# Substitutions in a minibinder against a GrpB family protein

The surface this binder covers on its target, a GrpB family protein, includes an exposed loop, neighboring strands bearing positive charges, and a helix that mixes charged and nonpolar side chains. The binder has 66 residues arranged in four helices. Every structure here is modelled, and every effect on binding is computed rather than measured.

Target sequence: MIEIIAHNPLWEKDFMVEREAIRSAMGESLITLHHIGSTAIPGIHAKPVIDMLAVTTSLDALEEAAPALAALGYQAMGAYGIDGRRYFRKDDASGRRTHHLHGYAAGSADIERHLAFRDYLRAHPDIAAQYSLLKQRLVAGAEDYIEGKAPFVLKTQTDALTWYRGRPRAY

Starting binder: QSFEELIKTELSDEDAEELAEDFLSQVPSPEAVEYFLKKFKKAKEEGNKKAYRKALFVLYQYLNSR

Each round alters the parent, meaning the best design so far. Substitutions are always in the binder, and target residues are identified as such.

## Round 1: Y60W

Q: Up, down or flat: where does Y60W take predicted binding?

A: Up, and this variant becomes the parent. In helix 4, Y60 rests against target loop residue G81. Tryptophan keeps that contact and adds a hydrogen bond to the glycine's backbone, which is accessible because glycine has no side chain. That bond may explain the gain, although the binder also shifts, forming a salt bridge from E14 to target K47 and losing one from E18 to target R89.

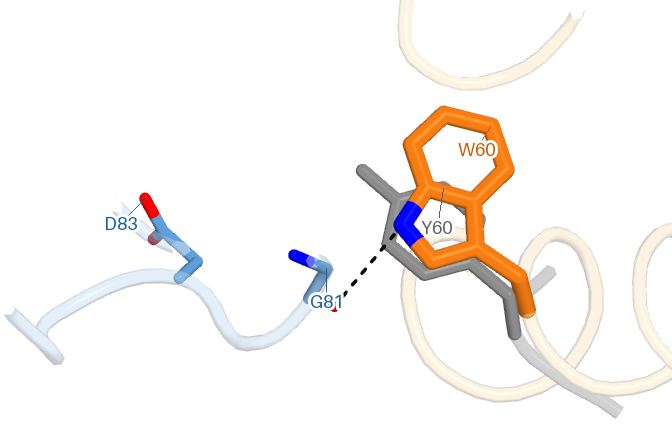
Y60W beside target G81 and D83, with the old side chain gray, the new one orange and target residues blue. The close-ups each come from a single predicted structure, whose polar contacts are dashed; the text counts only contacts that most of the models share.

## Round 2: P30F

Q: Would P30F be expected to raise or lower binding relative to the parent?

A: Lower it sharply, most likely. P30, in helix 3, only grazes target L154, and with phenylalanine the binder cannot be placed reliably. So light a contact explains little, but the bulky ring may not fit, or proline may help shape the helix's start.

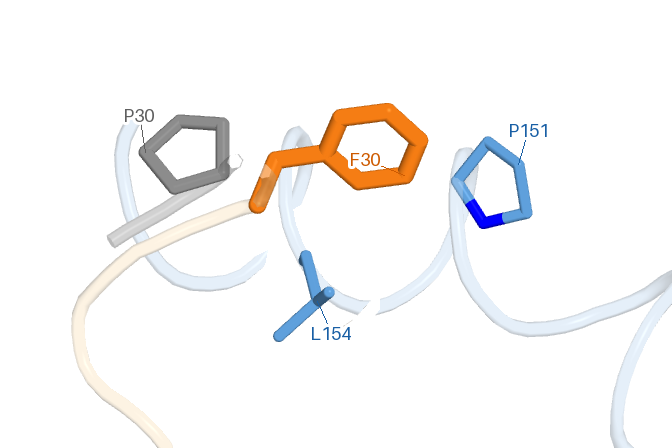
P30F near target P151 and L154.

## Round 3: Y52A

Q: Is the Y52A variant predicted to bind more tightly or more loosely than the parent?

A: Far more loosely. Y52 reaches from helix 4 to hydrogen-bond with target E147, while the alanine variant has no dependable binding position. Losing both the hydroxyl and the ring's bulk probably removes support here.

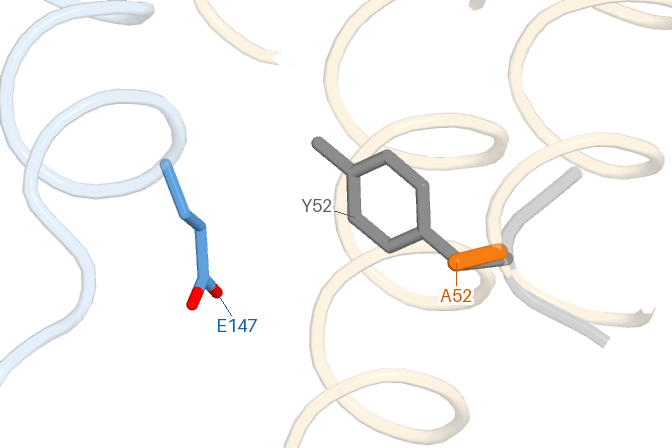
Y52A beside target E147.

## Round 4: E14I

Q: With E14I, would the modelled complex be more or less stable?

A: Much less stable. E14, in helix 2, forms a salt bridge with target K47. Isoleucine cannot pair with that charge, which may be why the binder's placement becomes uncertain.

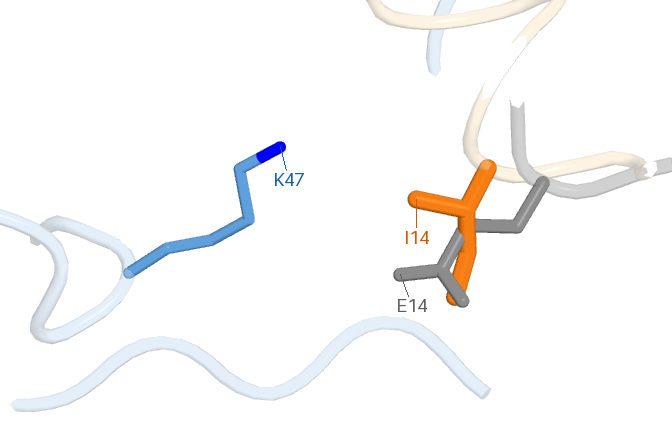
E14I beside target K47.

## Round 5: L19F

Q: Does L19F send predicted binding up or down, or leave it flat?

A: Down. L19, in helix 2, lies against target Y80, and phenylalanine reaches target G81 as well. The binder shifts, gaining salt bridges through E18 and E21 but losing links to target K47 from E14, I82 from D22 and R113 from S25. The larger ring seems to cost more in overall fit than it adds locally.

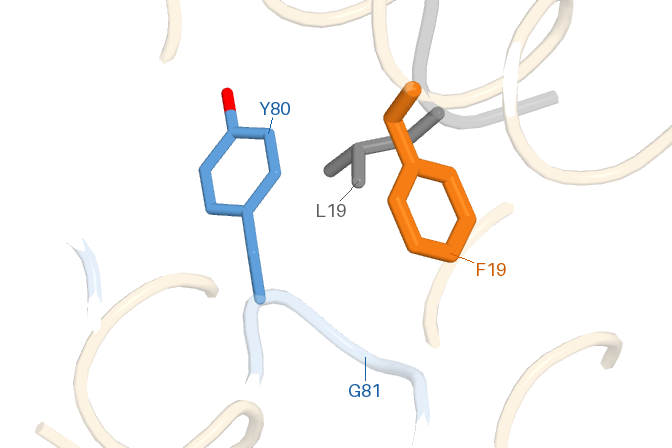
L19F beside target Y80 and G81.

## Round 6: L37E

Q: Should L37E be expected to raise or lower binding?

A: Lower it considerably. L37, in helix 3, nestles against target E147, A150 and P151, whereas the variant finds no convincing fit. Glutamate probably suffers from bringing a negative charge onto a nonpolar patch beside another acid.

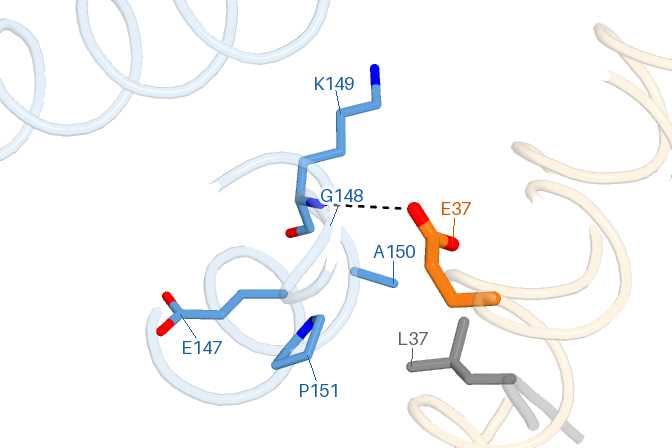
L37E beside target residues E147 through P151.

## Round 7: Q26V

Q: Does Q26V make predicted binding tighter or looser?

A: Looser. Q26, in helix 2, touches target I82 and hydrogen-bonds to target D110. Valine touches both but cannot form that bond, a plausible cause of the decline. The binder also moves, gaining salt bridges at E18 while losing other contacts, including that of V33 with target L154.

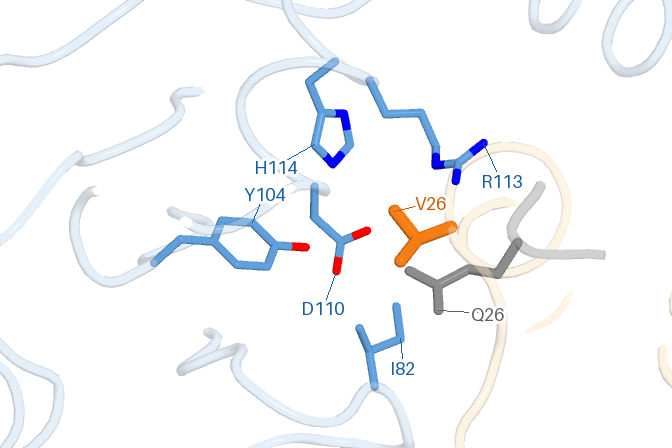
Q26V among target I82, D110 and R113.

## Round 8: F23K, V33L and K44Q

Q: If F23K, V33L and K44Q went in together, would the modelled complex be more or less stable?

A: Far less stable. In the parent, F23 covers target G81 and I82, V33 meets target L154, and K44 forms salt bridges with target D144 and E147. The variant cannot be positioned with confidence. Losing the ring or the salt bridges could be responsible, but this round cannot separate the substitutions.

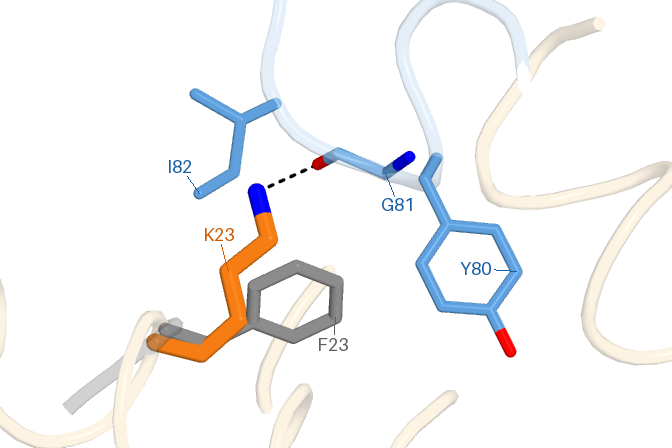
F23K beside target Y80, G81 and I82.

## Round 9: F3S, E14Y and E21L

Q: Up, down or flat: how does predicted binding respond to F3S, E14Y and E21L?

A: Down. F3, in helix 1, leans on target Y80 and G81, while E14 and E21 pair with target K47 and K149, respectively. The variant gives up that ring and both charges, and its placement is unclear. Any of these losses might matter.

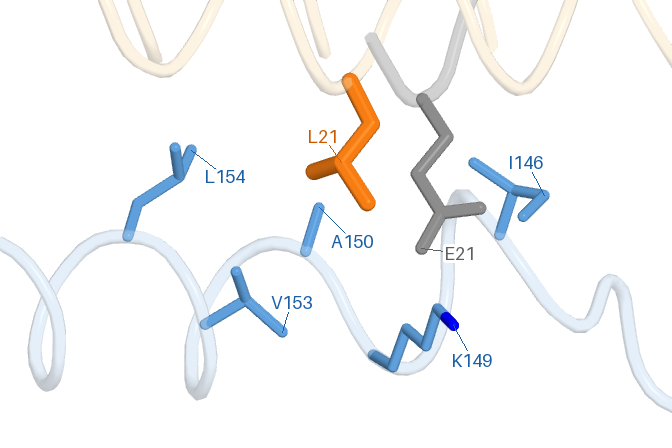
E21L near target I146, K149 and A150.

## Round 10: Q26E

Q: Would Q26E be expected to raise or lower binding?

A: Lower it, most likely. Glutamate keeps the contact with target I82 and gains hydrogen bonds to target Y104 and H114, plus a salt bridge to target R113. However, the hydrogen bond to target D110 gives way to neighboring negative charges, and the binder shifts. Together with Q26V, this suggests that glutamine's ability to donate a hydrogen bond suits the site.

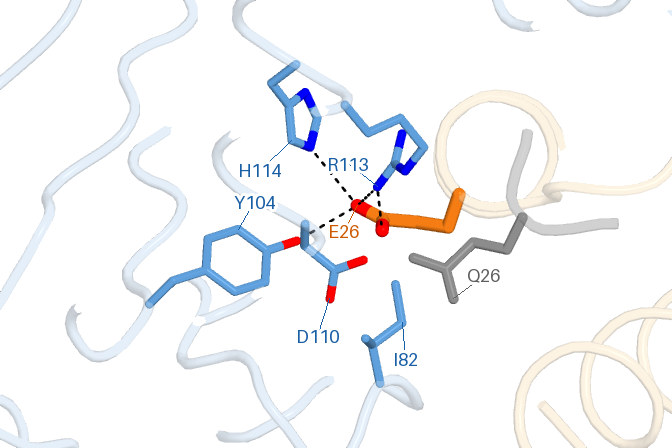
Q26E among target I82, Y104, D110, R113 and H114.

## Round 11: E14D, D22E and L24R

Q: With E14D, D22E and L24R, is the binder predicted to hold more tightly or more loosely?

A: Much more loosely. In the parent, E14 pairs with target K47, D22 pairs with target R85, and L24 brushes target A150. No trustworthy arrangement emerges for the variant. Changing the acids' lengths may misalign their salt bridges, or arginine may suit the nonpolar contact poorly.

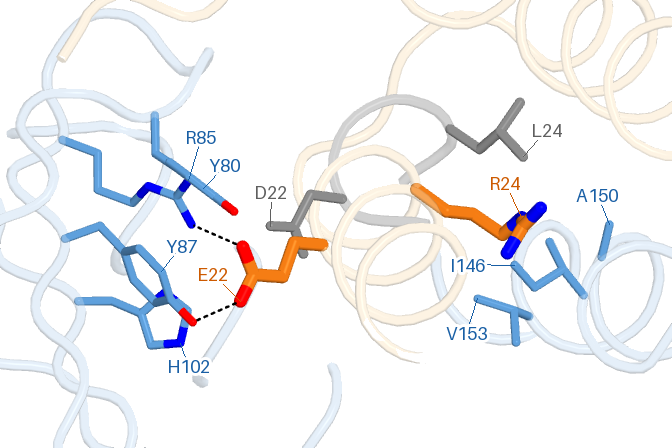
D22E and L24R with target R85, Y87, I146 and A150.

## Round 12: V33L

Q: Would V33L alone make the modelled complex more or less stable?

A: Much more stable, and it joins Y60W in the parent. From helix 3, valine reaches only target L154, while leucine also meets target A150 and P151. The longer side chain probably fills this nonpolar patch better, and leucine generally favors helices. Elsewhere, E18 gains salt bridges to target R89 and R97, while Q26 loses its bond to target D110. The decline in round 8 therefore seems to involve F23K, K44Q or the combination.

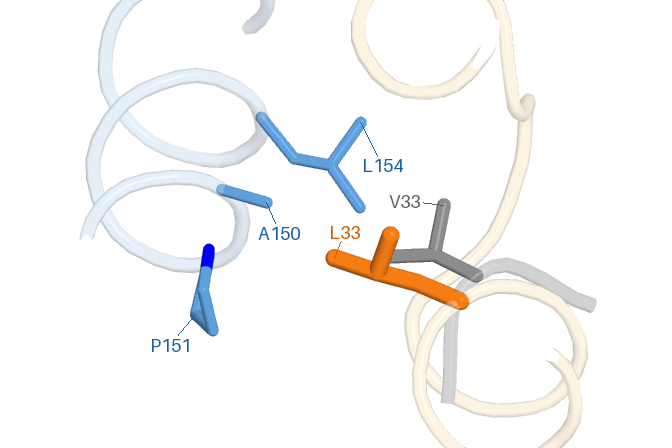
V33L beside target A150, P151 and L154.

## Round 13: S25E

Q: Is predicted binding up, down or flat with S25E?

A: Far down. Both residues hydrogen-bond through their backbone to target Q157, so the local contact does not explain the drop. Elsewhere, E18, D22 and K41 lose packing against target Y87, I82 and E147, respectively, hinting that the larger, charged side chain disturbs the wider fit.

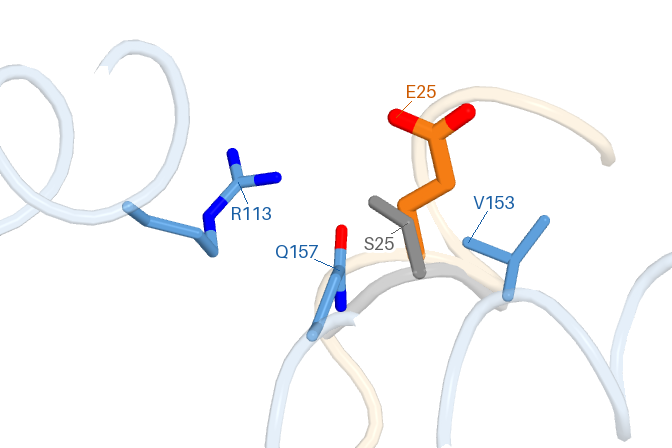
S25E near target R113, V153 and Q157.

## Round 14: F3L, S25A and N64M

Q: Are F3L, S25A and N64M together expected to raise or lower binding?

A: Lower it greatly. In the parent, F3 contacts target G81, the S25 backbone bonds to target Q157, and N64 skims target G81 and D83. The variant has no reliable placement. Alanine could still make a backbone bond, and no single substitution can be blamed.

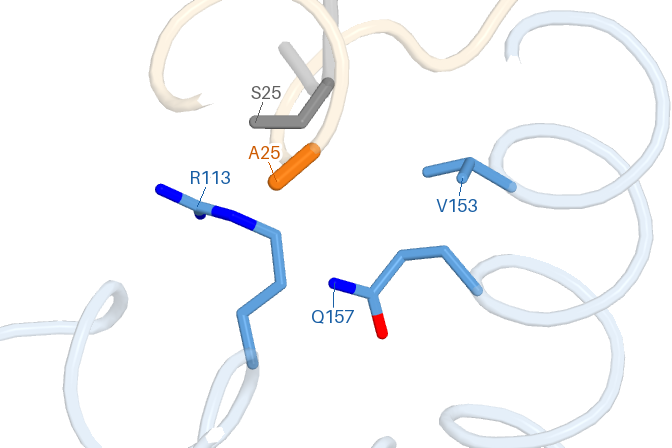
S25A near target R113, V153 and Q157.

## Round 15: E45K, V58A and N64Q

Q: Is a variant with E45K, V58A and N64Q predicted to bind more tightly or more loosely?

A: More tightly, and all three pass into the parent. Positions 45 and 58 make no consistent target contact before or after, and Q64 skims target G81 and D83 just as asparagine does. The contacts do not explain the gain or show which substitution supplies it.

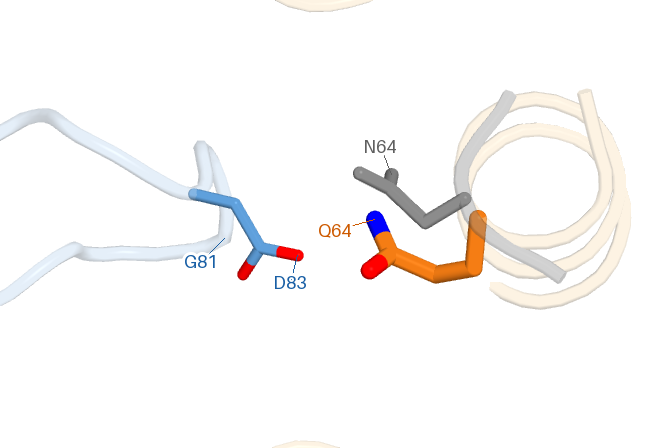
N64Q near target G81 and D83.

## Round 16: P28Y

Q: With P28Y, would the modelled complex gain or lose stability?

A: It is about equally stable, so the parent keeps proline. P28, in a loop, lightly touches target L154. Tyrosine also brushes target R113 and Q157, while L24 loses its packing against target A150. Such glancing contacts apparently add little.

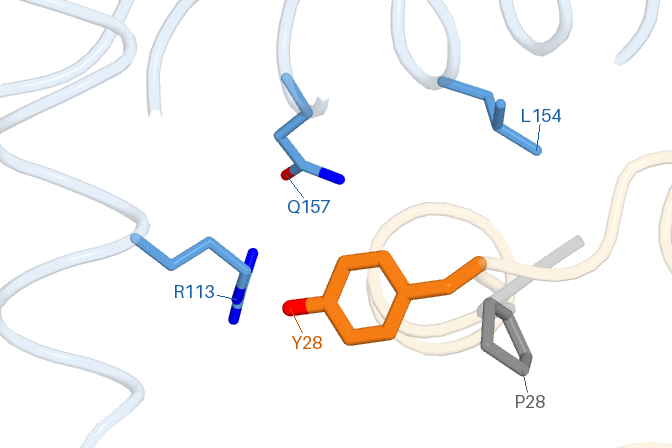
P28Y near target R113, L154 and Q157.

## Round 17: F3L, D15L and E18A

Q: Up, down or flat: where do F3L, D15L and E18A take predicted binding?

A: Steeply down. F3 sits against target Y80 and G81, D15 pairs with target R89, and E18 engages target Y87, R89 and R97. The variant's position is uncertain. Removing the acids facing these arginines is a likely cause, though F3L may contribute.

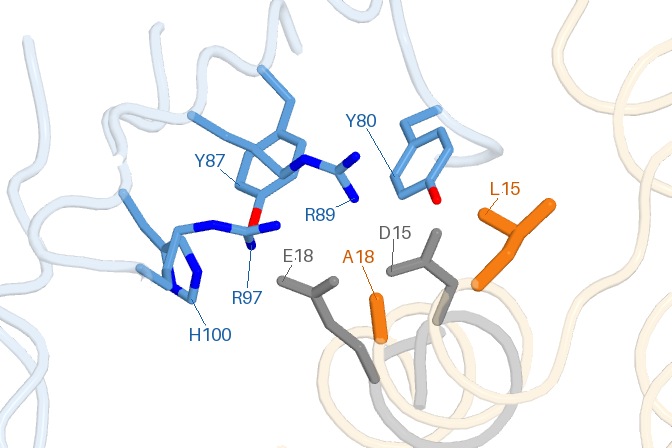
E18A and D15L, with the variant laid onto the parent's pose, near target Y87, R89 and R97.

## Round 18: F23W, F40Y and K44Q

Q: Would F23W, F40Y and K44Q be expected to raise or lower binding?

A: Lower it substantially. W23 keeps phenylalanine's contacts with target G81 and I82 and adds a hydrogen bond to the backbone of target Y80. Either ring at position 40 meets target E147. Q44, however, loses lysine's salt bridge to that acid, and D22 and K41 lose packing too. K44Q also appears in round 8, making it a suspect, but neither round isolates it.

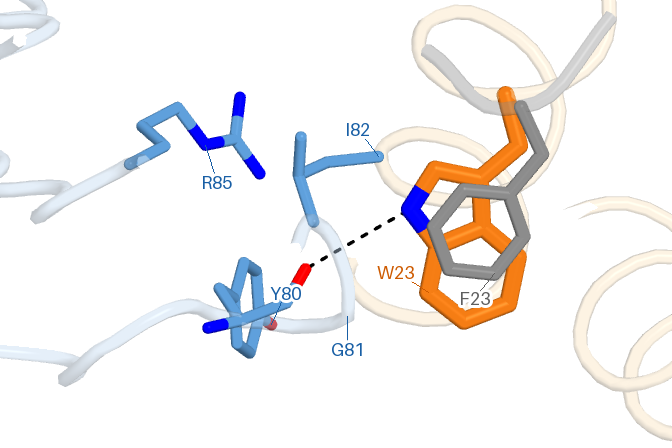
F23W beside target Y80, G81, I82 and R85.

## Round 19: E21R

Q: Is the E21R variant predicted to bind more tightly or more loosely than the parent?

A: Far more loosely. E21, in helix 2, lies against target I146 and forms a salt bridge with target K149. Arginine retains only the contact with target I146, and the reversed charge probably turns attraction into repulsion.

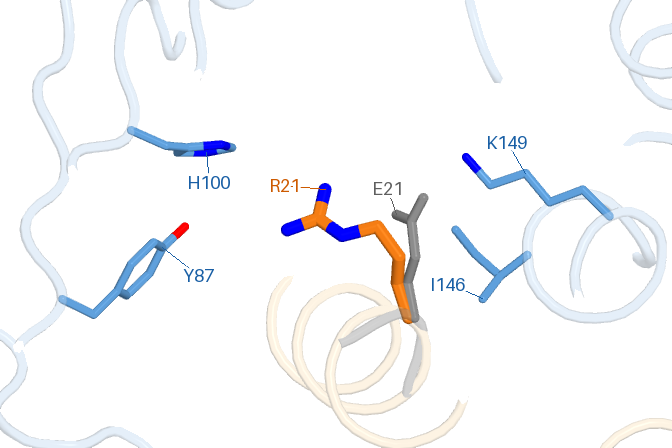
E21R near target Y87, H100, I146 and K149.

## The design with V33L, E45K, V58A, Y60W and N64Q

The best design is the parent established in round 15. Its interface is modelled with confidence, and it is predicted to bind far better than the starting binder.

Final binder: QSFEELIKTELSDEDAEELAEDFLSQVPSPEALEYFLKKFKKAKKEGNKKAYRKALFALWQYLQSR

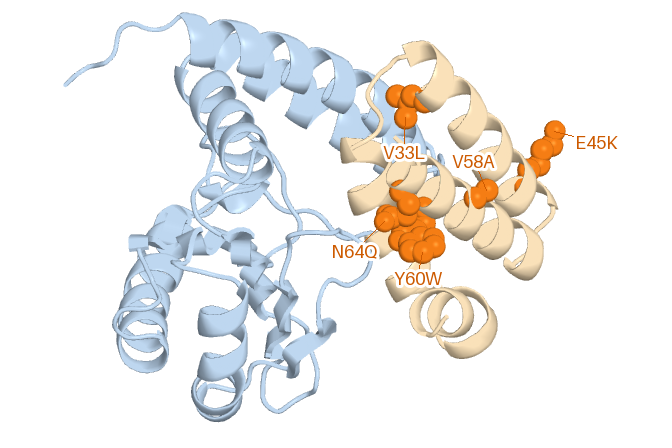
The final complex, with the target pale blue, the binder pale orange and the side chains that differ from the start as orange spheres.

## What this target wants from a binder

The predictions favor leucines at binder positions 33 and 37, covering the nonpolar patch of target A150, P151 and L154. Next to it, target E147 appears to want a hydrogen-bond donor such as Y52 and, less certainly, a positive partner such as K44.

Along the target loop from Y80 to I82, they favor W60, with its bond to the target backbone, and leucine over phenylalanine at binder position 19. F23 also covers this loop, though it is only ever changed in combination.

In helix 2, they favor acids facing the target's positive charges, most clearly E21 opposite target K149. E14 is preferred to isoleucine, although its salt bridge is absent from the final model. Grouped substitutions suggest keeping D15, E18 and D22 for the patch formed by target R85, R89 and R97. Neutral, polar S25 and Q26 suit the area around target D110 and R113.

The predictions argue against glutamate at binder positions 25, 26 and 37, arginine at 21, phenylalanine at 30 and alanine at 52. An added contact is no guarantee of better predicted binding, especially when the fit changes elsewhere.